The starting design is a 65-residue minibinder that lays a short strand, a loop and two helices against its target, a bacterial glyoxalase/bleomycin resistance protein/dioxygenase.

Target: MDSSIFQNVDCVSFYVDDLDNGISFYSNALGLRLLWRADYSCGLGMCDAITEVVLVNEHNPQVNFKVESVKSALEVFLDAGGKLEYGPFDIDIGKCAVVVDKWGNRFCMLDMSKGQYTVDVNGNVTGVK

Starting binder: SPRGAMSLRDYGESAARVQFREALEAGEPPTPEEFEELAATYEPLGVTRENFEDVYERVYEAVSQ

Predicted starting complex, target first:
């Protein structure tokens, strides 16, 4: 067991004004693989990397770190001098929280304590299992 | 495949859905004041007022089945 509260970078997200055009650029031209698609966002994969590139049709850039437990990770983060901006929230797959460090770097913590999203053969998000 | 990555708005919608489902299943629908406070809570995540109302309506219908 490592001592880092962060297990991996779950995703980085970028704004696009149109998801189809964003997918054409990142997938068709740059070669990332479309993994899933929802109404306002999609996730793209790279080779064997766990980290996804998420395209969003709204201006809300973020980096997500996967943590074992948002509750525990948040306690450590706040004790170290970080700040909680929003949450923690219970979501369908676990918990998330938006935090800011003392230099103003904003990111999301995510745990998957309740499951993971499911997708159909076309990449549409269909539920949680 | 561990599928957890989504936009902040998607997480906000998910959080609203969880909260509404828990309240409605417990027979404790939000009061008008509580509804406004919840809307304000999720607005910074990108959940529009229209989207927030739609989430509530969908959960209400699902629980009422």
């Amino acid at each position: 067991m490592d001592s880092s509260i962060f297990q991996n970078v779950d995703c980085v997200s970028f704004y696009v004004d149109d998801l189809d055009n964003g997918i054409s650029f990142y997938s068709n031209a740059l070669g990332l693989r479309l993994l899933w698609r929802a109404d306002y966002s999609c996730g793209l994969g790279m080779c064997d990397a766990i980290t996804e590139v998420v395209l969003v049709n709204e201006h809300n850039p973020q980096v997500n770190f996967k943590v074992e437990s948002v509750k525990s990770a948040l306690e450590v983060f706040l004790d170290a001098g970080g700040k909680l901006e929003y949450g923690p929230f219970d979501i369908d797959i676990g918990k998330c929280a938006v935090v800011v460090d003392k230099w103003g770097n904003r990111f999301c913590m995510l745990d998957m304590s309740k499951g993971q999203y499911t997708v159909d053969v076309n990449g549409n998000v269909t539920g949680v299992k | 495949s561990p599928r957890g990555a989504m936009s902040l708005r998607d997480y906000g919608e998910s959080a609203a859905r969880v909260q509404f489902r828990e309240a409605l299943e417990a027979g404790e629908p939000p009061t008008p004041e509580e509804f406004e406070e919840l809307a304000a809570t999720y607005e910074p995540l990108g959940v529009t007022r229209e989207n927030f109302e739609d989430v509530y309506e969908r959960v209400y219908e699902a629980v009422s089945q």

The binder's strand pairs with target Tyr117, and its loop runs past target Trp36 and Val56. Its first helix touches target Tyr40, Ile91 and Asp92, while its second rests on target Tyr86 and Phe89. All structures and outcomes here are computed predictions, not laboratory measurements.

Q: In the binder, Arg3 pairs backbones with target Tyr117, and Ala15 touches target Phe89. What do R3H and A15L do?

A: The predicted effect is strongly negative. No reliable binding pose emerges, so neither change can be singled out.

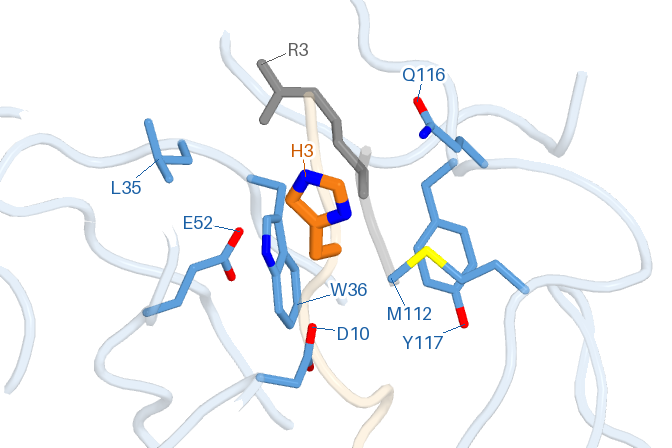
R3H is shown near target Trp36, Glu52 and Tyr117, with the old side chain gray, the new one orange and target residues blue. Throughout, dashed lines are the polar contacts of just the one model drawn; the text follows the consensus of the predictions, so the two can differ.

Q: Binder Met6 lies against target Trp36, Tyr117 and Val125, while binder Ser14 hydrogen-bonds to target Asp92. How do M6L and S14M fare?

A: They score far below the start, and the binder's placement becomes uncertain. Losing serine's hydroxyl may matter, as may putting a branched leucine where flexible methionine fits.

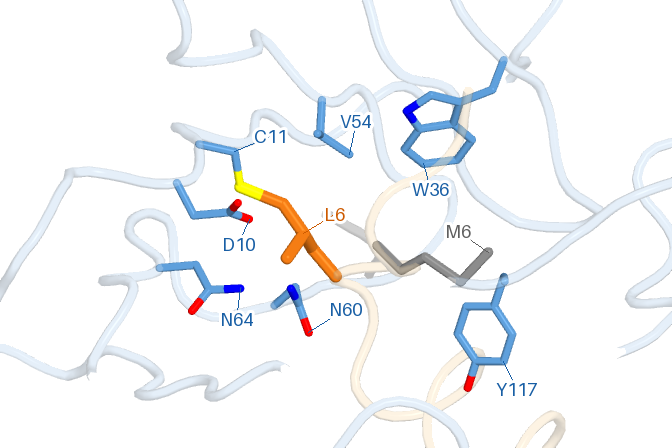
M6L is shown with target Trp36, Asn64 and Tyr117.

Q: Binder Asp10 hydrogen-bonds to target Ser41, while Glu61, in the binder's third helix, has no lasting target contact. What follows from D10E and E61R?

A: The modelled interaction gets stronger, and both changes are kept. Binder Glu10 retains the bond and also reaches the backbone of target Asp39, Tyr40 and Ser41, while binder Glu13 now engages target Tyr40. Glutamate's extra reach is the likely reason, since binder Arg61 stays out of contact, though neither change is tested alone.

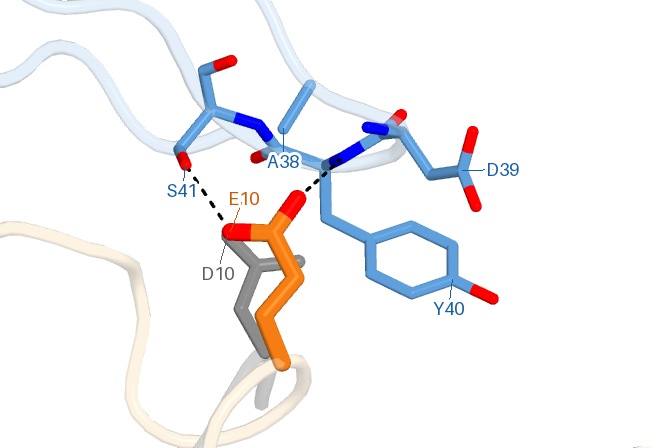
D10E is shown with target Asp39, Tyr40 and Ser41.

Q: Ser7 in the binder's loop touches target Val56, and Pro44 in its second helix touches target Tyr86. What about S7F and P44D?

A: The pair is predicted to weaken binding greatly, leaving no dependable pose. Phenylalanine may crowd the loop, and aspartate may be a poor partner for an aromatic ring.

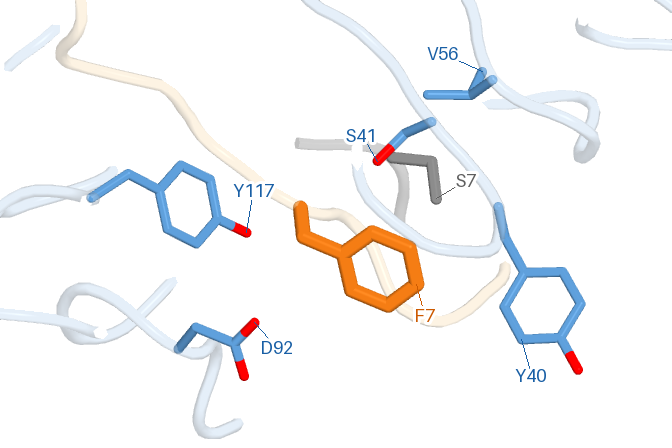
S7F is shown with target Tyr40, Ser41 and Val56.

Q: Binder Pro2 and Gly4 only graze the target around its Met112 and Tyr117. What happens with P2L and G4S?

A: The predicted effect is positive, and both carry forward. Binder Leu2 rests against target Gln116 and Thr118, and binder Ser4 hydrogen-bonds to target Asp10 and touches target Met112. Binder Ser1 also gains a backbone bond to target Val119. Together, these probably secure a loosely held end.

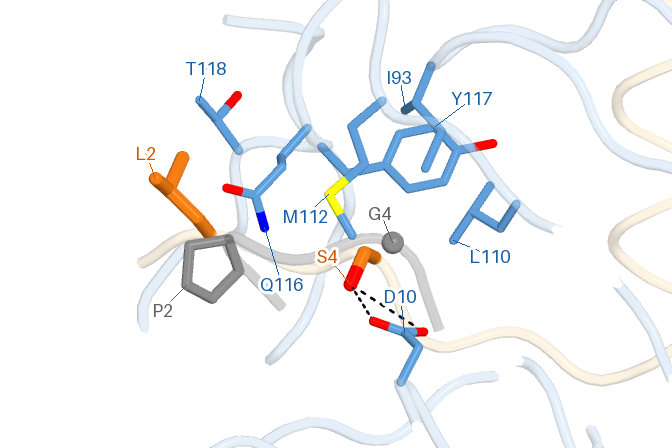
P2L and G4S are shown with target Asp10, Met112, Gln116 and Thr118.

Q: Binder Tyr11 hydrogen-bonds to target Asn64 and sits among target Ile91, Cys96, Cys108 and Leu110. What if Y11L comes with L2P, which removes the leucine beside target Gln116 and Thr118?

A: Predicted binding is about level, and neither change is kept. Binder Leu11 touches just the cysteines, binder Pro2 touches target Gln116, and the backbone bond to target Val119 goes. Tyrosine's extra contacts seem dispensable, although the changes could be offsetting each other.

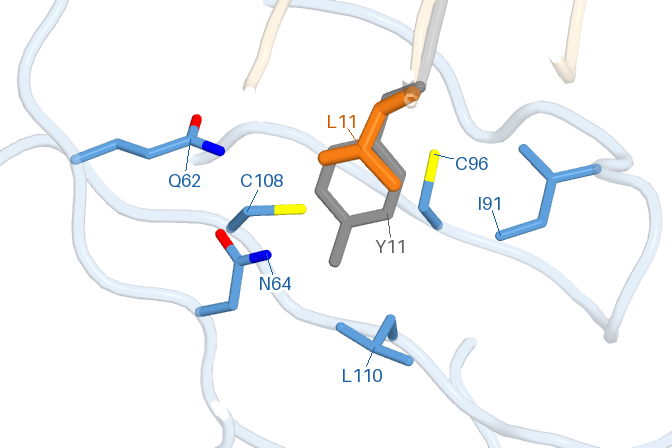
Y11L is shown with target Asn64, Cys96 and Cys108.

Q: Binder Val18 meets target Asp90 and Ile91, and binder Leu45 spans target Tyr86 and Phe89. How do V18Y and L45M compare?

A: They score far below the best design so far. Binder Tyr18 trades target Ile91 for Lys114, and binder Met45 loses target Tyr86. The branched originals probably fit this surface more closely.

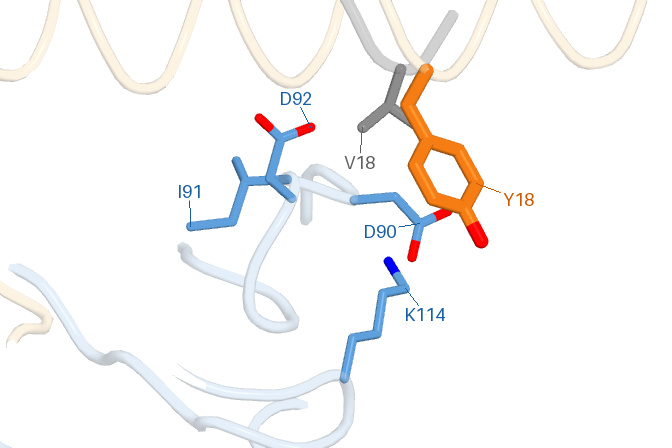
V18Y is shown with target Asp90, Ile91 and Lys114.

Q: Binder Ala5 touches target Cys11 and Glu52, and binder Ser14 now hydrogen-bonds to target Asp92 and Tyr117. What do A5Y and S14W bring?

A: The modelled interaction gets much weaker, with no trustworthy pose. These sites may lack room for rings, and tryptophan, like methionine earlier, removes serine's hydroxyl.

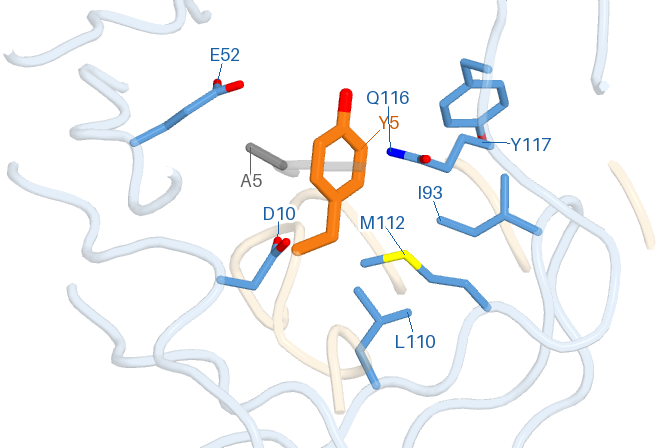
A5Y is overlaid on the earlier design's pose, near target Asp10, Glu52 and Met112.

Q: Binder Leu2 contacts target Gln116 and Thr118, and binder Glu10 bonds to target Ser41. What is the effect of L2E and E10D?

A: They are predicted to weaken binding sharply. Binder Glu2 forms a salt bridge with target Lys66 and binder Asp10 still bonds to target Ser41, but the backbone bond to target Val119 disappears. The strand appears to shift, so a new salt bridge need not mean a better fit.

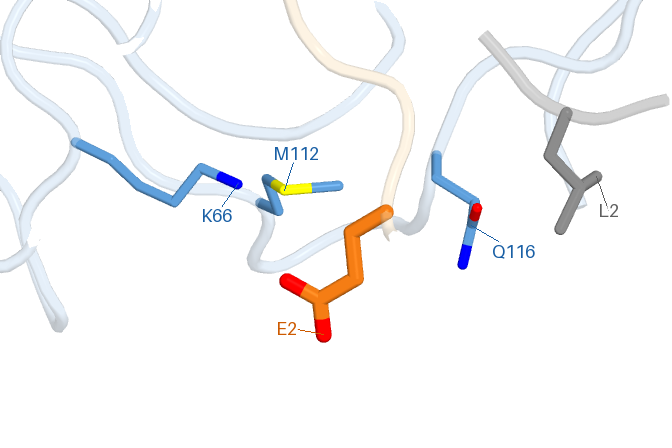
L2E is shown near target Lys66, Met112 and Gln116, with the old binder overlaid on the new pose.

Q: Binder Tyr11 still bonds to target Asn64 beside the cysteines, while binder Glu22 has no stable target contact. How does Y11L do with E22D?

A: This pair scores above the best design so far and replaces it. Binder Leu11 touches target Cys96 and Cys108, and binder Asp22 remains out of contact. Binder Ser4 gains target Gln116, and binder Val18 gains target Asp92. Leucine may let the binder settle better, but given its neutral earlier trial, it cannot take sole credit.

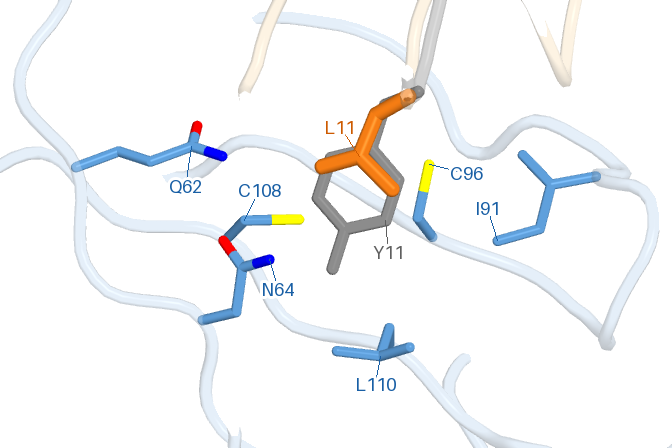
Y11L is shown with target Ile91, Cys96, Cys108 and Leu110.

Q: Binder Ser7 adjoins target Val56, and binder Arg21 forms a salt bridge with target Asp92. What comes of S7I and R21K?

A: The predicted effect is heavily negative, and the binder cannot be placed with confidence. As with phenylalanine, bulk at binder position 7 may be the trouble, though the shorter lysine could also compromise the salt bridge.

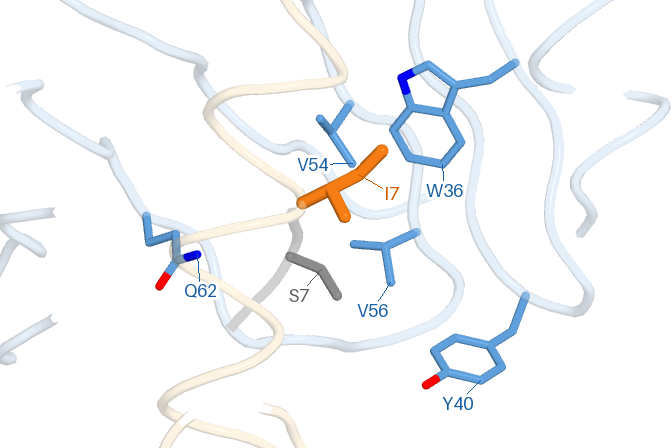
S7I is overlaid on the earlier design's pose, near target Trp36, Val54 and Val56.

Q: Binder Leu8 touches target Asn60 and Gln62, and binder Leu11 touches the target's Cys96 and Cys108. What about L8F with L11F?

A: The modelled interaction gets far weaker. Binder Phe8 exchanges target Gln62 for Val98, and binder Phe11 exchanges target Cys108 for Ile91. Tyrosine is tolerated at binder position 11, so the difficulty may be a ring at position 8, or two rings together.

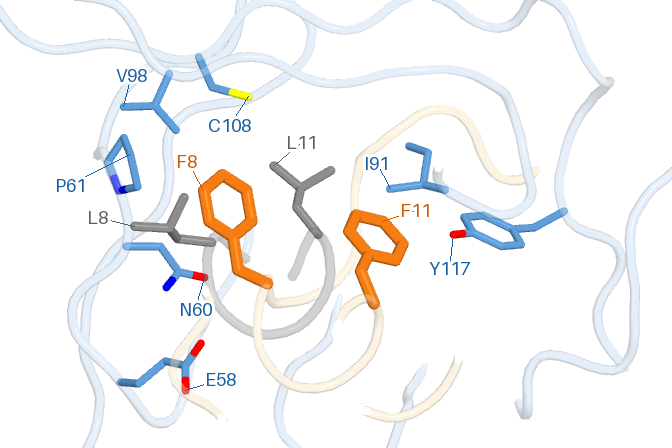
L8F and L11F are shown with target Asn60, Ile91, Val98 and Cys108.

Q: Binder Glu10 engages target Tyr40 and Ser41, and binder Val18 lies along target Asp90 to Asp92. How do E10Y and V18W fare?

A: They score far below the best design so far, without a credible pose. Glutamate's hydrogen bonding may be missed, and binder position 18 again seems unsuited to a ring.

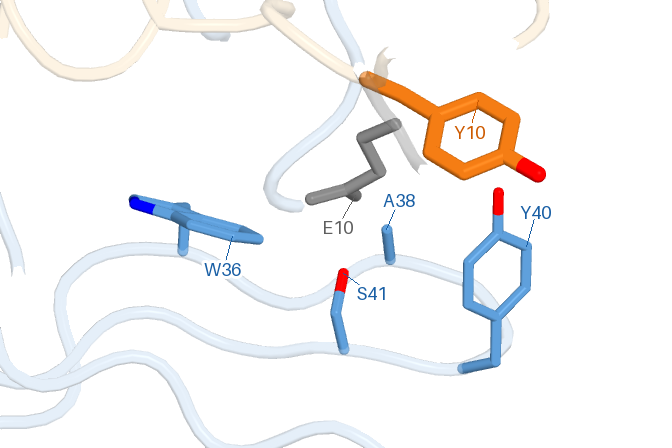
E10Y is overlaid on the earlier design's pose, near target Trp36, Tyr40 and Ser41.

Q: Binder Ser1 and Arg3 pair backbones with target Val119 and Tyr117, and the arginine also lies against target Trp36, Tyr117 and Val119. What do S1I and R3M do?

A: They are predicted to weaken binding greatly. The backbone bonds survive, and binder Ile1 adds packing against target Val119, but target Tyr117 loses its packing with binder position 3 and its bond to binder Ser14. Backbone pairing alone is apparently not enough.

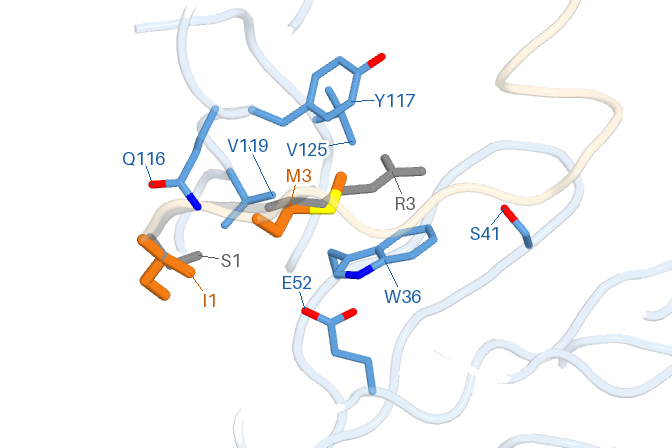
R3M and S1I are shown with target Trp36, Tyr117 and Val119.

Q: Binder Ser1 bonds to the backbone of target Val119, and binder Glu13 hydrogen-bonds to target Tyr40. What follows from S1N and E13D?

A: The predicted effect is negative. Binder Asn1 keeps the backbone bond, but binder Asp13 and Glu10 both lose touch with target Tyr40. Aspartate is probably too short to reach it.

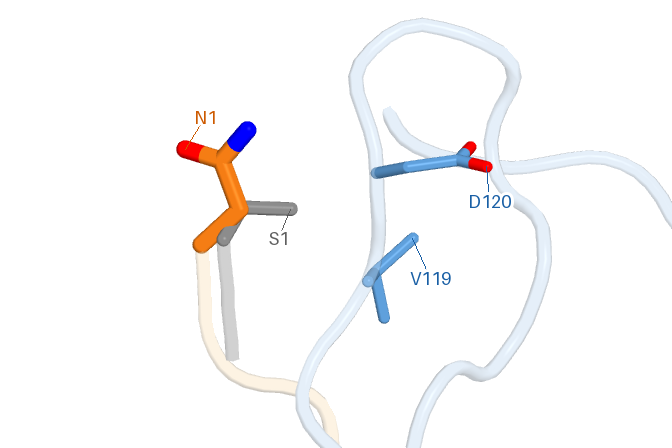
S1N is shown with target Val119 and Asp120.

Q: With binder Leu11 against target Cys96 and Cys108, and binder Glu13 against target Tyr40, what happens with L11V and E13R?

A: The modelled interaction gets much weaker. Binder Val11 reaches only target Cys96, and binder Arg13 makes no lasting contact. Valine may underfill its site, and length alone does not seem to replace glutamate.

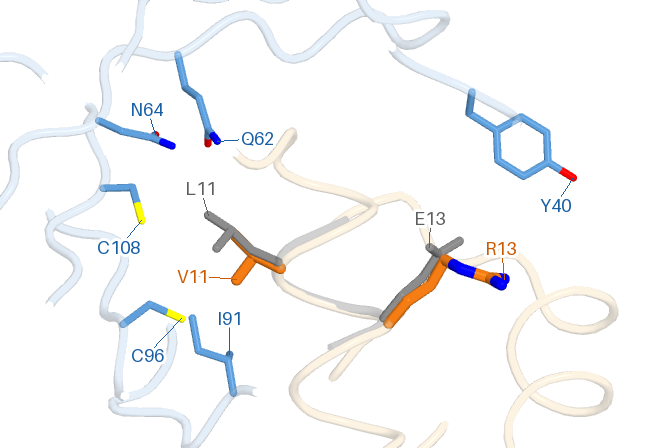
L11V and E13R are shown with target Tyr40, Cys96 and Cys108.

The best design overall carries P2L, G4S, D10E, Y11L, E22D and E61R. It scores far above the start, with a confidently predicted interface.

Final binder: SLRSAMSLRELGESAARVQFRDALEAGEPPTPEEFEELAATYEPLGVTRENFEDVYERVYRAVSQ

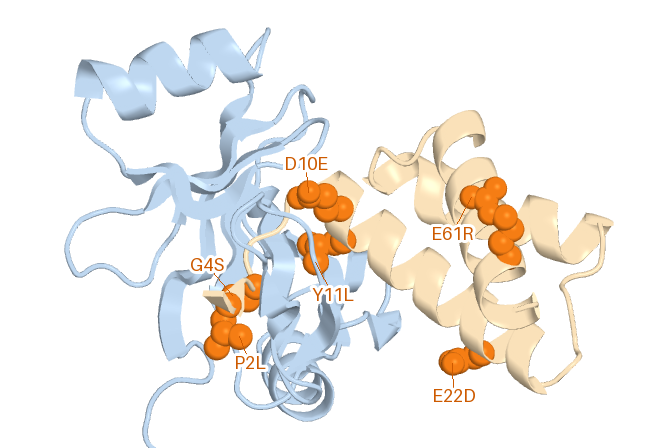
The final complex shows the target in pale blue and the binder in pale orange, with side chains that differ from the start as orange spheres.

Because changes come in pairs, the preferences of single positions are inferences. The predictions favor a binder strand paired with target Tyr117 and Val119, carrying leucine at position 2 and arginine at 3. In the binder's loop, they favor serine at 4 for target Asp10, small residues at 5 and 7, and methionine at 6.

Along the binder's helices, they favor glutamates at 10 and 13 for target Ser41 and Tyr40, leucines at 8 and 11, and Ser14, Arg17 and Arg21 around target Asp92. Binder Ala15, Val18, Pro44 and Leu45 supply nonpolar cover for target Tyr86, Phe89 and Ile91. The predictions argue against adding bulk at binder positions 5, 7, 8, 14 and 18, shortening either glutamate, or placing an acid at position 2 or 44.